Student: The target is a Bacillaceae protein containing a peptidase S9 prolyl oligopeptidase catalytic domain, with this sequence: MDSDRIGIIGHSFGGYSTLIAITRLQRFKAAVVSAGIGNLISLYTDFDYDCFYNNYGLIEDGQVNMGATLWENRDRYIRNSPLFDFHKIKTPVLVVQGTRDNLCRNEAGPIFSSLKRLDKTAEMVLYDEGHWQGTWQKENLQDYYDRVLSWFDKYL

The starting design is a 67-residue minibinder: MKRYSISMEEKEDEEGRPYIEFTLINKDDPEKRAVAEMRDYPYSFFSGYVAIIDLSDDGEVKVYFLN

Computed backbone of the complex, before any changes:
Amino acid sequence: MDSDRIGIIGHSFGGYSTLIAITRLQRFKAAVVSAGIGNLISLYTDFDYDCFYNNYGLIEDGQVNMGATLWENRDRYIRNSPLFDFHKIKTPVLVVQGTRDNLCRNEAGPIFSSLKRLDKTAEMVLYDEGHWQGTWQKENLQDYYDRVLSWFDKYL
Amino acid sequence: MKRYSISMEEKEDEEGRPYIEFTLINKDDPEKRAVAEMRDYPYSFFSGYVAIIDLSDDGEVKVYFLN
């Protein structure tokens, strides 16, 4: 990374990591958060009515690995949720979300709304697609990449 | 983004494992390009990607995946 014109983009847990990074670092001039996660409390308590699944295992012991229930260690959930540090963000954020995403769909609205309430630079783009970008129609993937590059051209 | 383009192609390695190949190209100087591979994102419930995009003033482009 050899210039001051750098951007960051992340998808899913990478979107979570992107939000964490821009709350803590000011090096990035633009960010794209795709299917991201801002609030571990809301993700932990979310429920998939179609597949009848919850996120307890993922959050407690899986990829997020909190090691406790929400009620056993609420402070850890708060400390690891970038939403509560959004006031520190100075990086323009493009929020991207599939409307049929049954894993992270409910995060994009709160992420975007919170950034706008804090008067941060943010835009949101929705696609009629699911969580996994590999399953997206080629037209939507091309549009997504075009918008990502336009975002970086604008702010880098 | 008028100066740059990106494309992706689904590919398989020699062992049949899927990955996505990204090509980021400076349209004004197509030899200035980055090719990067994103692996393993389809196999995990929340497995995703993080990448850093570097667009230098001289038209060079770089992509770094941070998995």

What does the site look like?

Tutor: The binder strand from Tyr49 to Leu55 pairs, backbone to backbone, with the target stretch from Arg5 to His11. The binder's first strand lies against the target helix carrying Tyr145 and Leu149, and its loop around Phe46 reaches target Ser12 and Gln63. Every structure and binding effect here is computed by a predictive model, and none is measured. Each candidate is compared with its parent, the best design so far.

Student: Take the binder changes Y41F, D54G and D57L. Tyr41 has no stable contact, Asp54 hydrogen-bonds to target Asp2 and Ser3, and Asp57 forms a salt bridge with target Arg5.

Tutor: This candidate is a poorer predicted binder, with no reliable placement. Glycine may loosen the pairing strand, or the salt bridge may be missed.

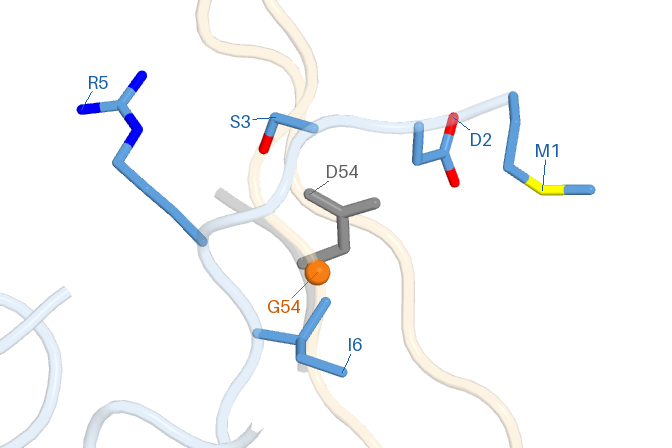
D54G near target Asp2, Ser3 and Ile6, with the old side chain gray, the new residue orange and the target blue. The close-ups each come from a single predicted structure, whose polar contacts are dashed; the discussion ignores those that don't recur across predictions.

Student: What about M8L, F46L and D54A? Besides Asp54, they replace Met8, which touches target Tyr145, and Phe46, which rests against target Ile37, Leu43, Leu58 and Cys104.

Tutor: The modelled interaction gets much stronger, and this becomes the parent. Leu46 sits on a different patch, target Gln133 and Gly134, while Leu8 adds a backbone hydrogen bond to target Tyr145. Ala54 gives up the aspartate's hydrogen bonds. The resettled loop may explain the gain, though no change is isolated.

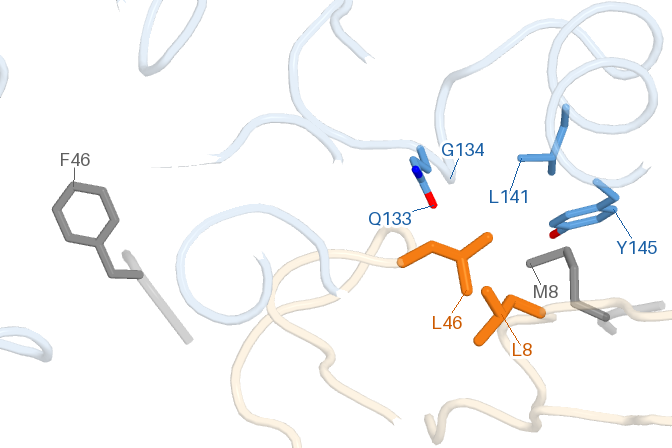
F46L and M8L by target Gln133, Gly134 and Tyr145, with the old binder laid onto the new pose.

Student: And L8K, G48H and V50L? Leu8 meets target Tyr145, Gly48 pairs with target His11, and Val50 nestles against target Ile8, Gly10 and Gly14.

Tutor: By the model, binding is far less likely. No dependable pose emerges. Larger residues may crowd the strand against the target's backbone, and lysine puts charge at a nonpolar contact.

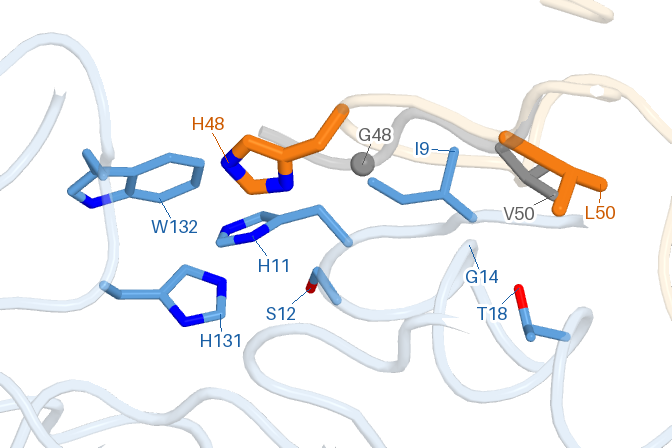
V50L and G48H among target Ile9, His11, Ser12 and Gly14.

Student: Consider Y4F, F45H and A51W. Tyr4 grazes target Arg5 and Leu149, Phe45 rests on target Trp132 and bonds to the Gln133 and Gly134 backbone, and Ala51 pairs with target Ile9.

Tutor: That makes a much poorer predicted binder. Phe4 touches target Leu149 and Trp51 keeps the pairing, but His45 loses hold of the target. The loop may need a more hydrophobic residue, though tryptophan's bulk could also matter.

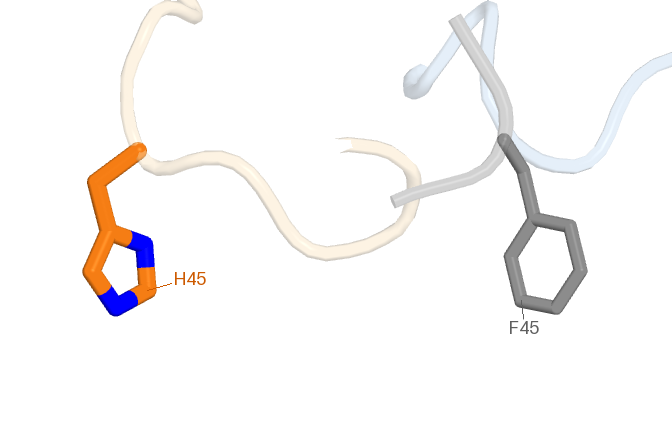
F45H, with the old binder laid onto the new pose and no target residue near enough to draw.

Student: How about A51S, I52A and I53V? Ala51 pairs with target Ile9, Ile52 touches target Phe28, and Ile53 touches target Gly7, Phe152 and Leu156.

Tutor: The modelled interaction weakens sharply, leaving the pose uncertain. Trimming both isoleucines probably removes hydrophobic packing from both faces of the strand.

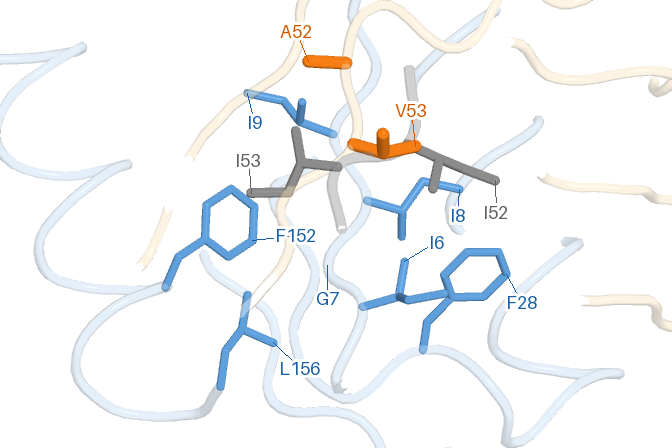
I53V and I52A near target Gly7, Phe28, Phe152 and Leu156.

Student: What of I52L, L55K and L66I? Ile52 meets target Phe28, Leu55 pairs with target Arg5 and leans on target Leu156, and Leu66 brushes target Ile8.

Tutor: The model finds it far less likely to bind and cannot place it reliably. Lysine may suit the nonpolar contact badly, and Leu52 lacks the beta branching that favors strands.

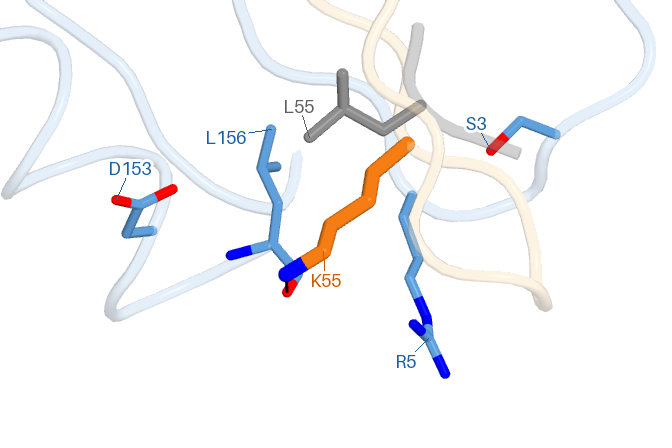
L55K beside target Arg5, Asp153 and Leu156.

Student: And I6M with Y64E? Ile6 lies against target Tyr145, Val148 and Leu149, while Tyr64 has no lasting contact.

Tutor: It is a better predicted binder and becomes the parent. Met6 touches the same residues, Glu64 stays clear of the target, and Ile52 picks up target Ile8. Flexible methionine may fit the helix better, but the contacts don't settle which change helps.

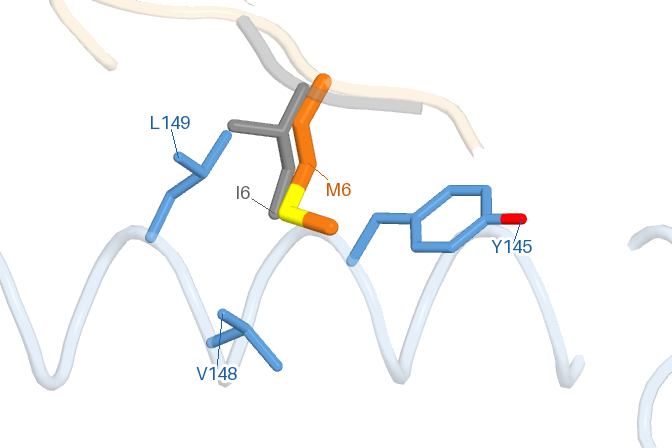
I6M against target Tyr145, Val148 and Leu149.

Student: Now R3Y, M6Q and A51R. Arg3 sits near target Arg5 and forms a salt bridge with target Asp153, Met6 covers that helix patch, and Ala51 pairs with target Ile9.

Tutor: Predicted binding gets much weaker. The pose shifts, and Tyr3 and Gln6 make no stable contact, although Arg51 still pairs. Losing the salt bridge and a hydrophobic side chain plausibly releases the first strand from the helix.

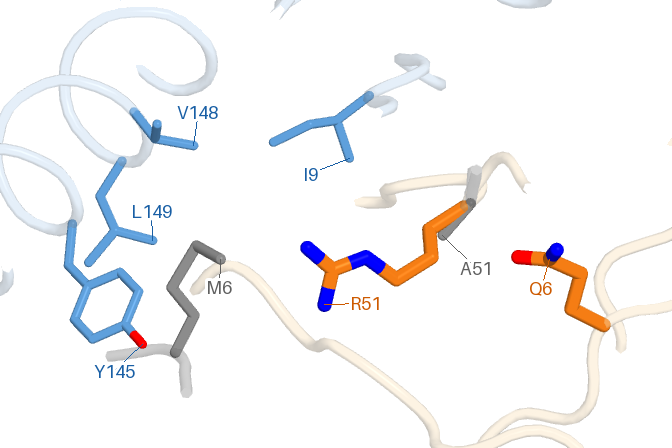
A51R and M6Q with target Ile9, Tyr145, Val148 and Leu149.

Student: What about F45Y, Y49W and I53T? Phe45 touches target Trp132 and Thr135, Tyr49 hydrogen-bonds to target Gln133 and Tyr144, and Ile53 meets target Phe152.

Tutor: This one is less likely to bind, by the model. Tyr45 moves to target Leu58 and Leu103, Trp49 stays paired but loses both those hydrogen bonds, and Thr53 keeps its contacts. The displaced loop and the loss of Tyr49's hydroxyl are likely costs.

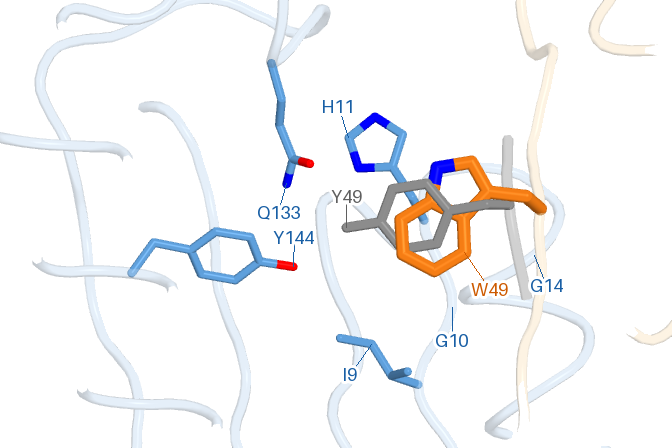
Y49W among target Ile9, His11, Gln133 and Tyr144.

Student: Suppose I53T comes with G48A. Gly48 pairs with target His11, and Ile53 pairs with target Gly7 while touching target Phe152.

Tutor: The result is a far poorer predicted binder, without a trustworthy pose. Thr53 holds its contacts in the previous candidate, so I suspect that even a methyl group fits badly at position 48.

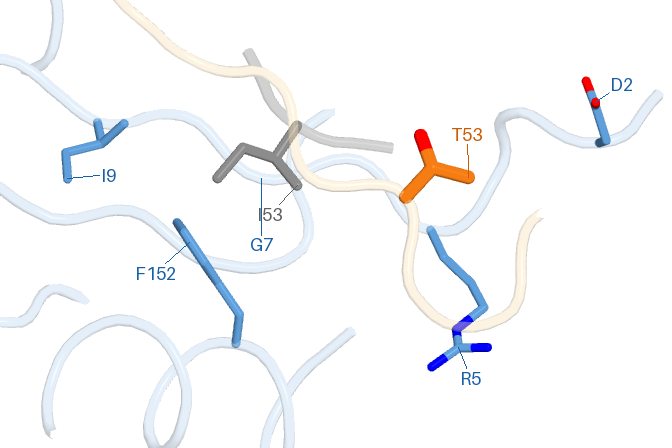
I53T near target Gly7, Ile9 and Phe152, with the variant laid onto the parent's pose.

Student: And Y49L, I53Y and A54E? Tyr49 bonds to target Gln133 and Tyr144, Ile53 meets target Phe152, and Ala54 skims target Arg5 and Ile6.

Tutor: The modelled interaction is much weaker, and the placement is unresolved. Leucine cannot make tyrosine's side-chain hydrogen bonds, and a ring may be too large at position 53.

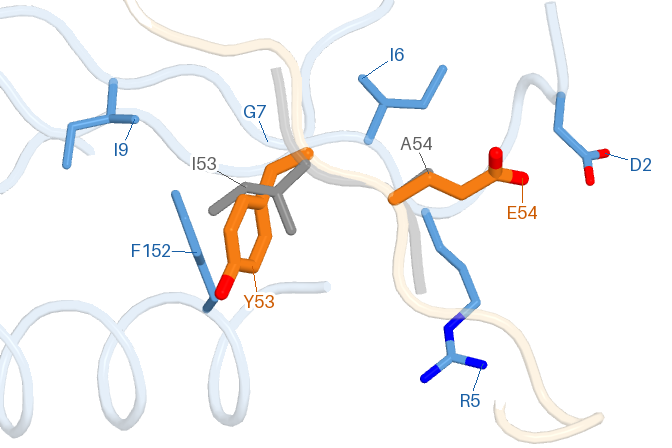
I53Y and A54E beside target Arg5, Ile6, Gly7 and Phe152.

Student: Take F45L, S47D and I52V. Phe45 touches target Trp132 and Thr135, Ser47 also touches Trp132, and Ile52 meets target Ile8 and Phe28.

Tutor: By the model, this is more likely to bind, so it becomes the parent. Asp47 hydrogen-bonds to target Ser12, His131 and Trp132. Leu45 keeps the loop's backbone bonds, and Val52 keeps target Phe28. The carboxylate, a good acceptor for those polar groups, may supply the gain, but the changes come together.

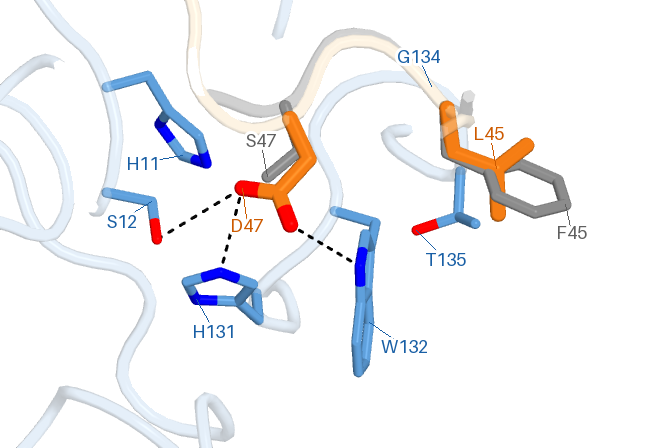
F45L and S47D by target Ser12, His131, Trp132 and Thr135.

Student: What about F22W, V50S and I53W? Phe22 grazes target Ile9, Val50 sits on target Ile8, Gly10 and Gly14, and Ile53 meets target Phe152.

Tutor: Predicted binding falls steeply, and no pose is convincing. Serine probably sacrifices nonpolar packing, while the tryptophans may overfill the interface.

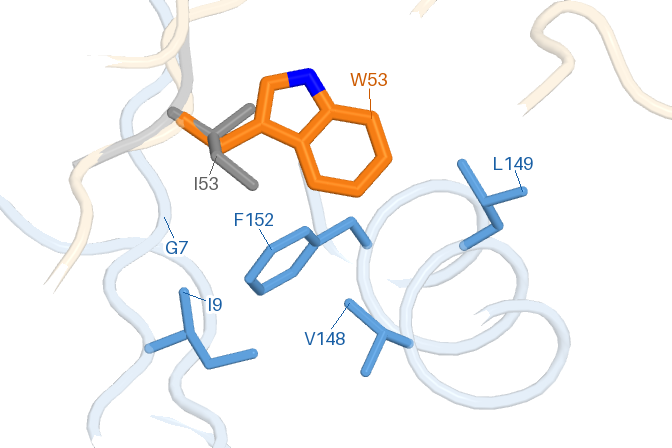
I53W among target Ile9, Val148, Leu149 and Phe152.

Student: And F22Y, A51R and S56A? Phe22 brushes target Ile9, Ala51 pairs with it, and Ser56 just reaches target Arg5.

Tutor: It is a much poorer predicted binder, with no settled placement. A long, charged arginine may be hard to accommodate beside the target's nonpolar Ile9.

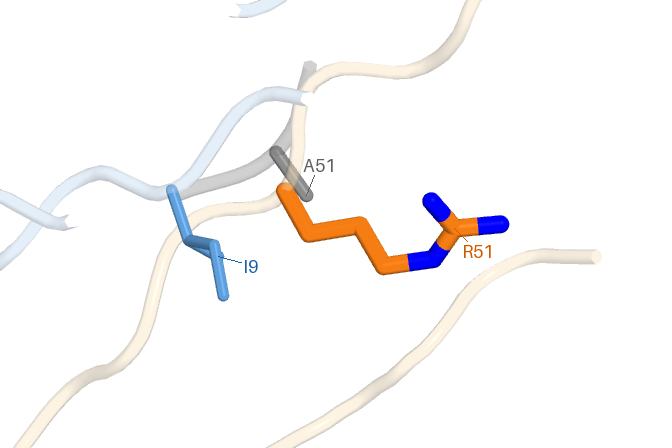
A51R next to target Ile9.

Student: What if F22Y comes with A51V and I53K? Again Phe22 and Ala51 sit by target Ile9, and Ile53 by target Phe152.

Tutor: Binding is far less likely by the model, which finds no reliable pose. Lysine would probably bury a charge, and valine may crowd position 51.

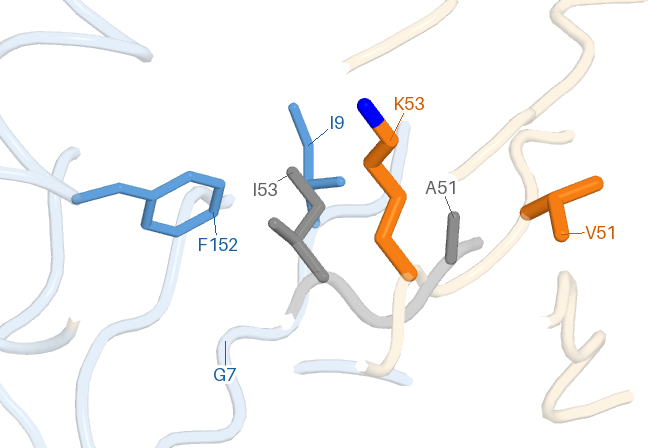
I53K and A51V near target Gly7, Ile9 and Phe152.

Student: Consider K2G, M6Y and S7F. Lys2 touches target Asp146, Met6 lies on target Tyr145, Val148 and Leu149, and Ser7 skims Tyr145.

Tutor: The modelled interaction gets far weaker. Tyr6 gains hydrogen bonds to target Gln142 and Asp146, but the pose shifts, breaking those from binder Leu8 to target Tyr145 and binder Tyr43 to target Gln63. The rigid ring may fit only by displacing the binder.

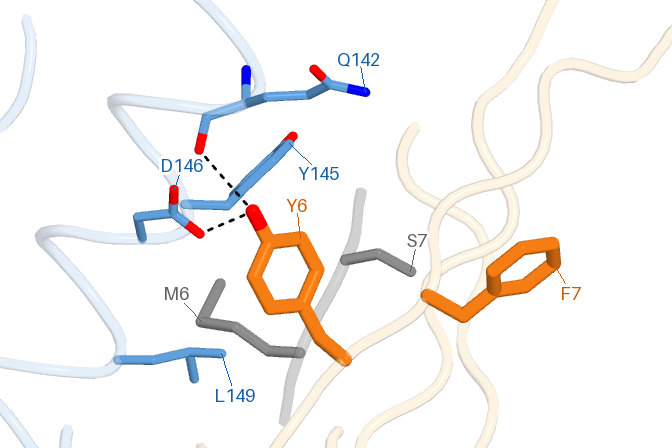
M6Y and S7F by target Gln142, Tyr145 and Asp146, with the old binder laid onto the new pose.

Student: How about G48H and A51I? Gly48 and Ala51 pair with target His11 and Ile9, respectively.

Tutor: They give a far poorer predicted binder. Ile51 still pairs, but His48 trades its backbone bond for contact with target Phe13, and binder Leu45 leaves target Trp132. A side chain at position 48 may dislodge the adjoining loop.

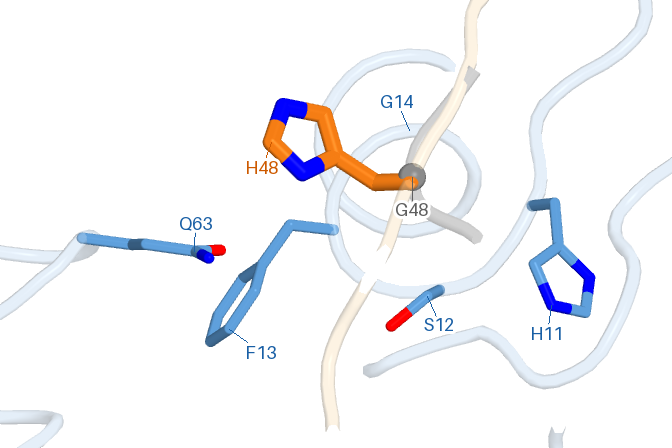
G48H among target His11, Ser12, Phe13 and Gln63.

Student: And L8M, A51F and L66I? Leu8 holds target Tyr145, Ala51 pairs with target Ile9, and Leu66 grazes target Ile8.

Tutor: The model makes this much less likely to bind. Met8 and Phe51 keep their predecessors' contacts, while Ile66 is out of reach and Val50 loses target Gly10. Crowding at position 51 is possible, but the contacts hardly explain so large a drop.

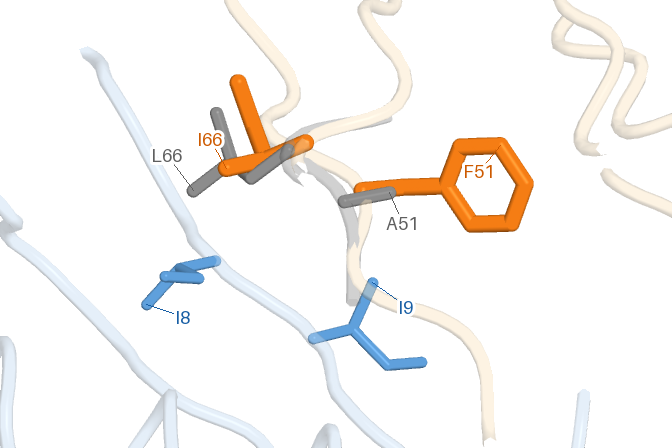
A51F and L66I beside target Ile8 and Ile9.

Student: Which design comes out best overall?

Tutor: The one carrying I6M, M8L, F45L, F46L, S47D, I52V, D54A and Y64E. It is a far better predicted binder than the start, with a confidently modelled interface: MKRYSMSLEEKEDEEGRPYIEFTLINKDDPEKRAVAEMRDYPYSLLDGYVAVIALSDDGEVKVEFLN

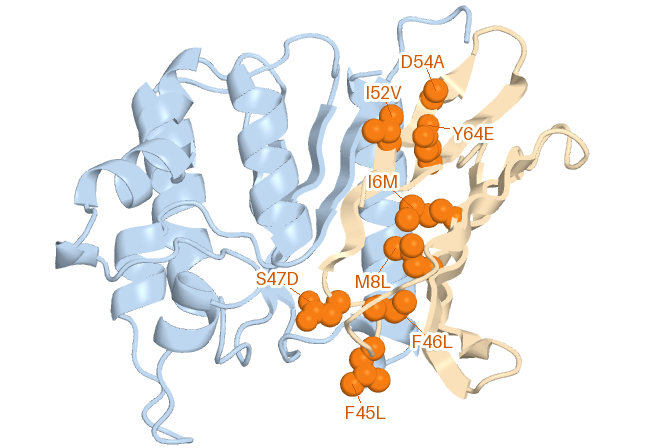
The final complex, with the target pale blue, the binder pale orange and side chains that differ from the start as orange spheres.

Student: So what does this target want from a binder?

Tutor: Since the changes come in groups, individual preferences are inferences. The predictions favor a binder strand from position 48 to 55, paired with target His11, Ile9, Gly7 and Arg5. It has glycine at 48, alanine at 51, and tyrosine at 49 to reach target Gln133 and Tyr144, with moderate aliphatic side chains at Val50, Val52, Ile53 and Leu55.

Before that strand, they favor leucines at 45 and 46 against target Trp132 to Thr135, and aspartate at 47 bonding to target Ser12, His131 and Trp132. Binder Met6 and Leu8 give the helix around target Tyr145 pliable, nonpolar partners. The predictions argue against any side chain at 48, anything larger than alanine at 51, rings at 6 or 53, and polar or charged replacements at the hydrophobic contacts.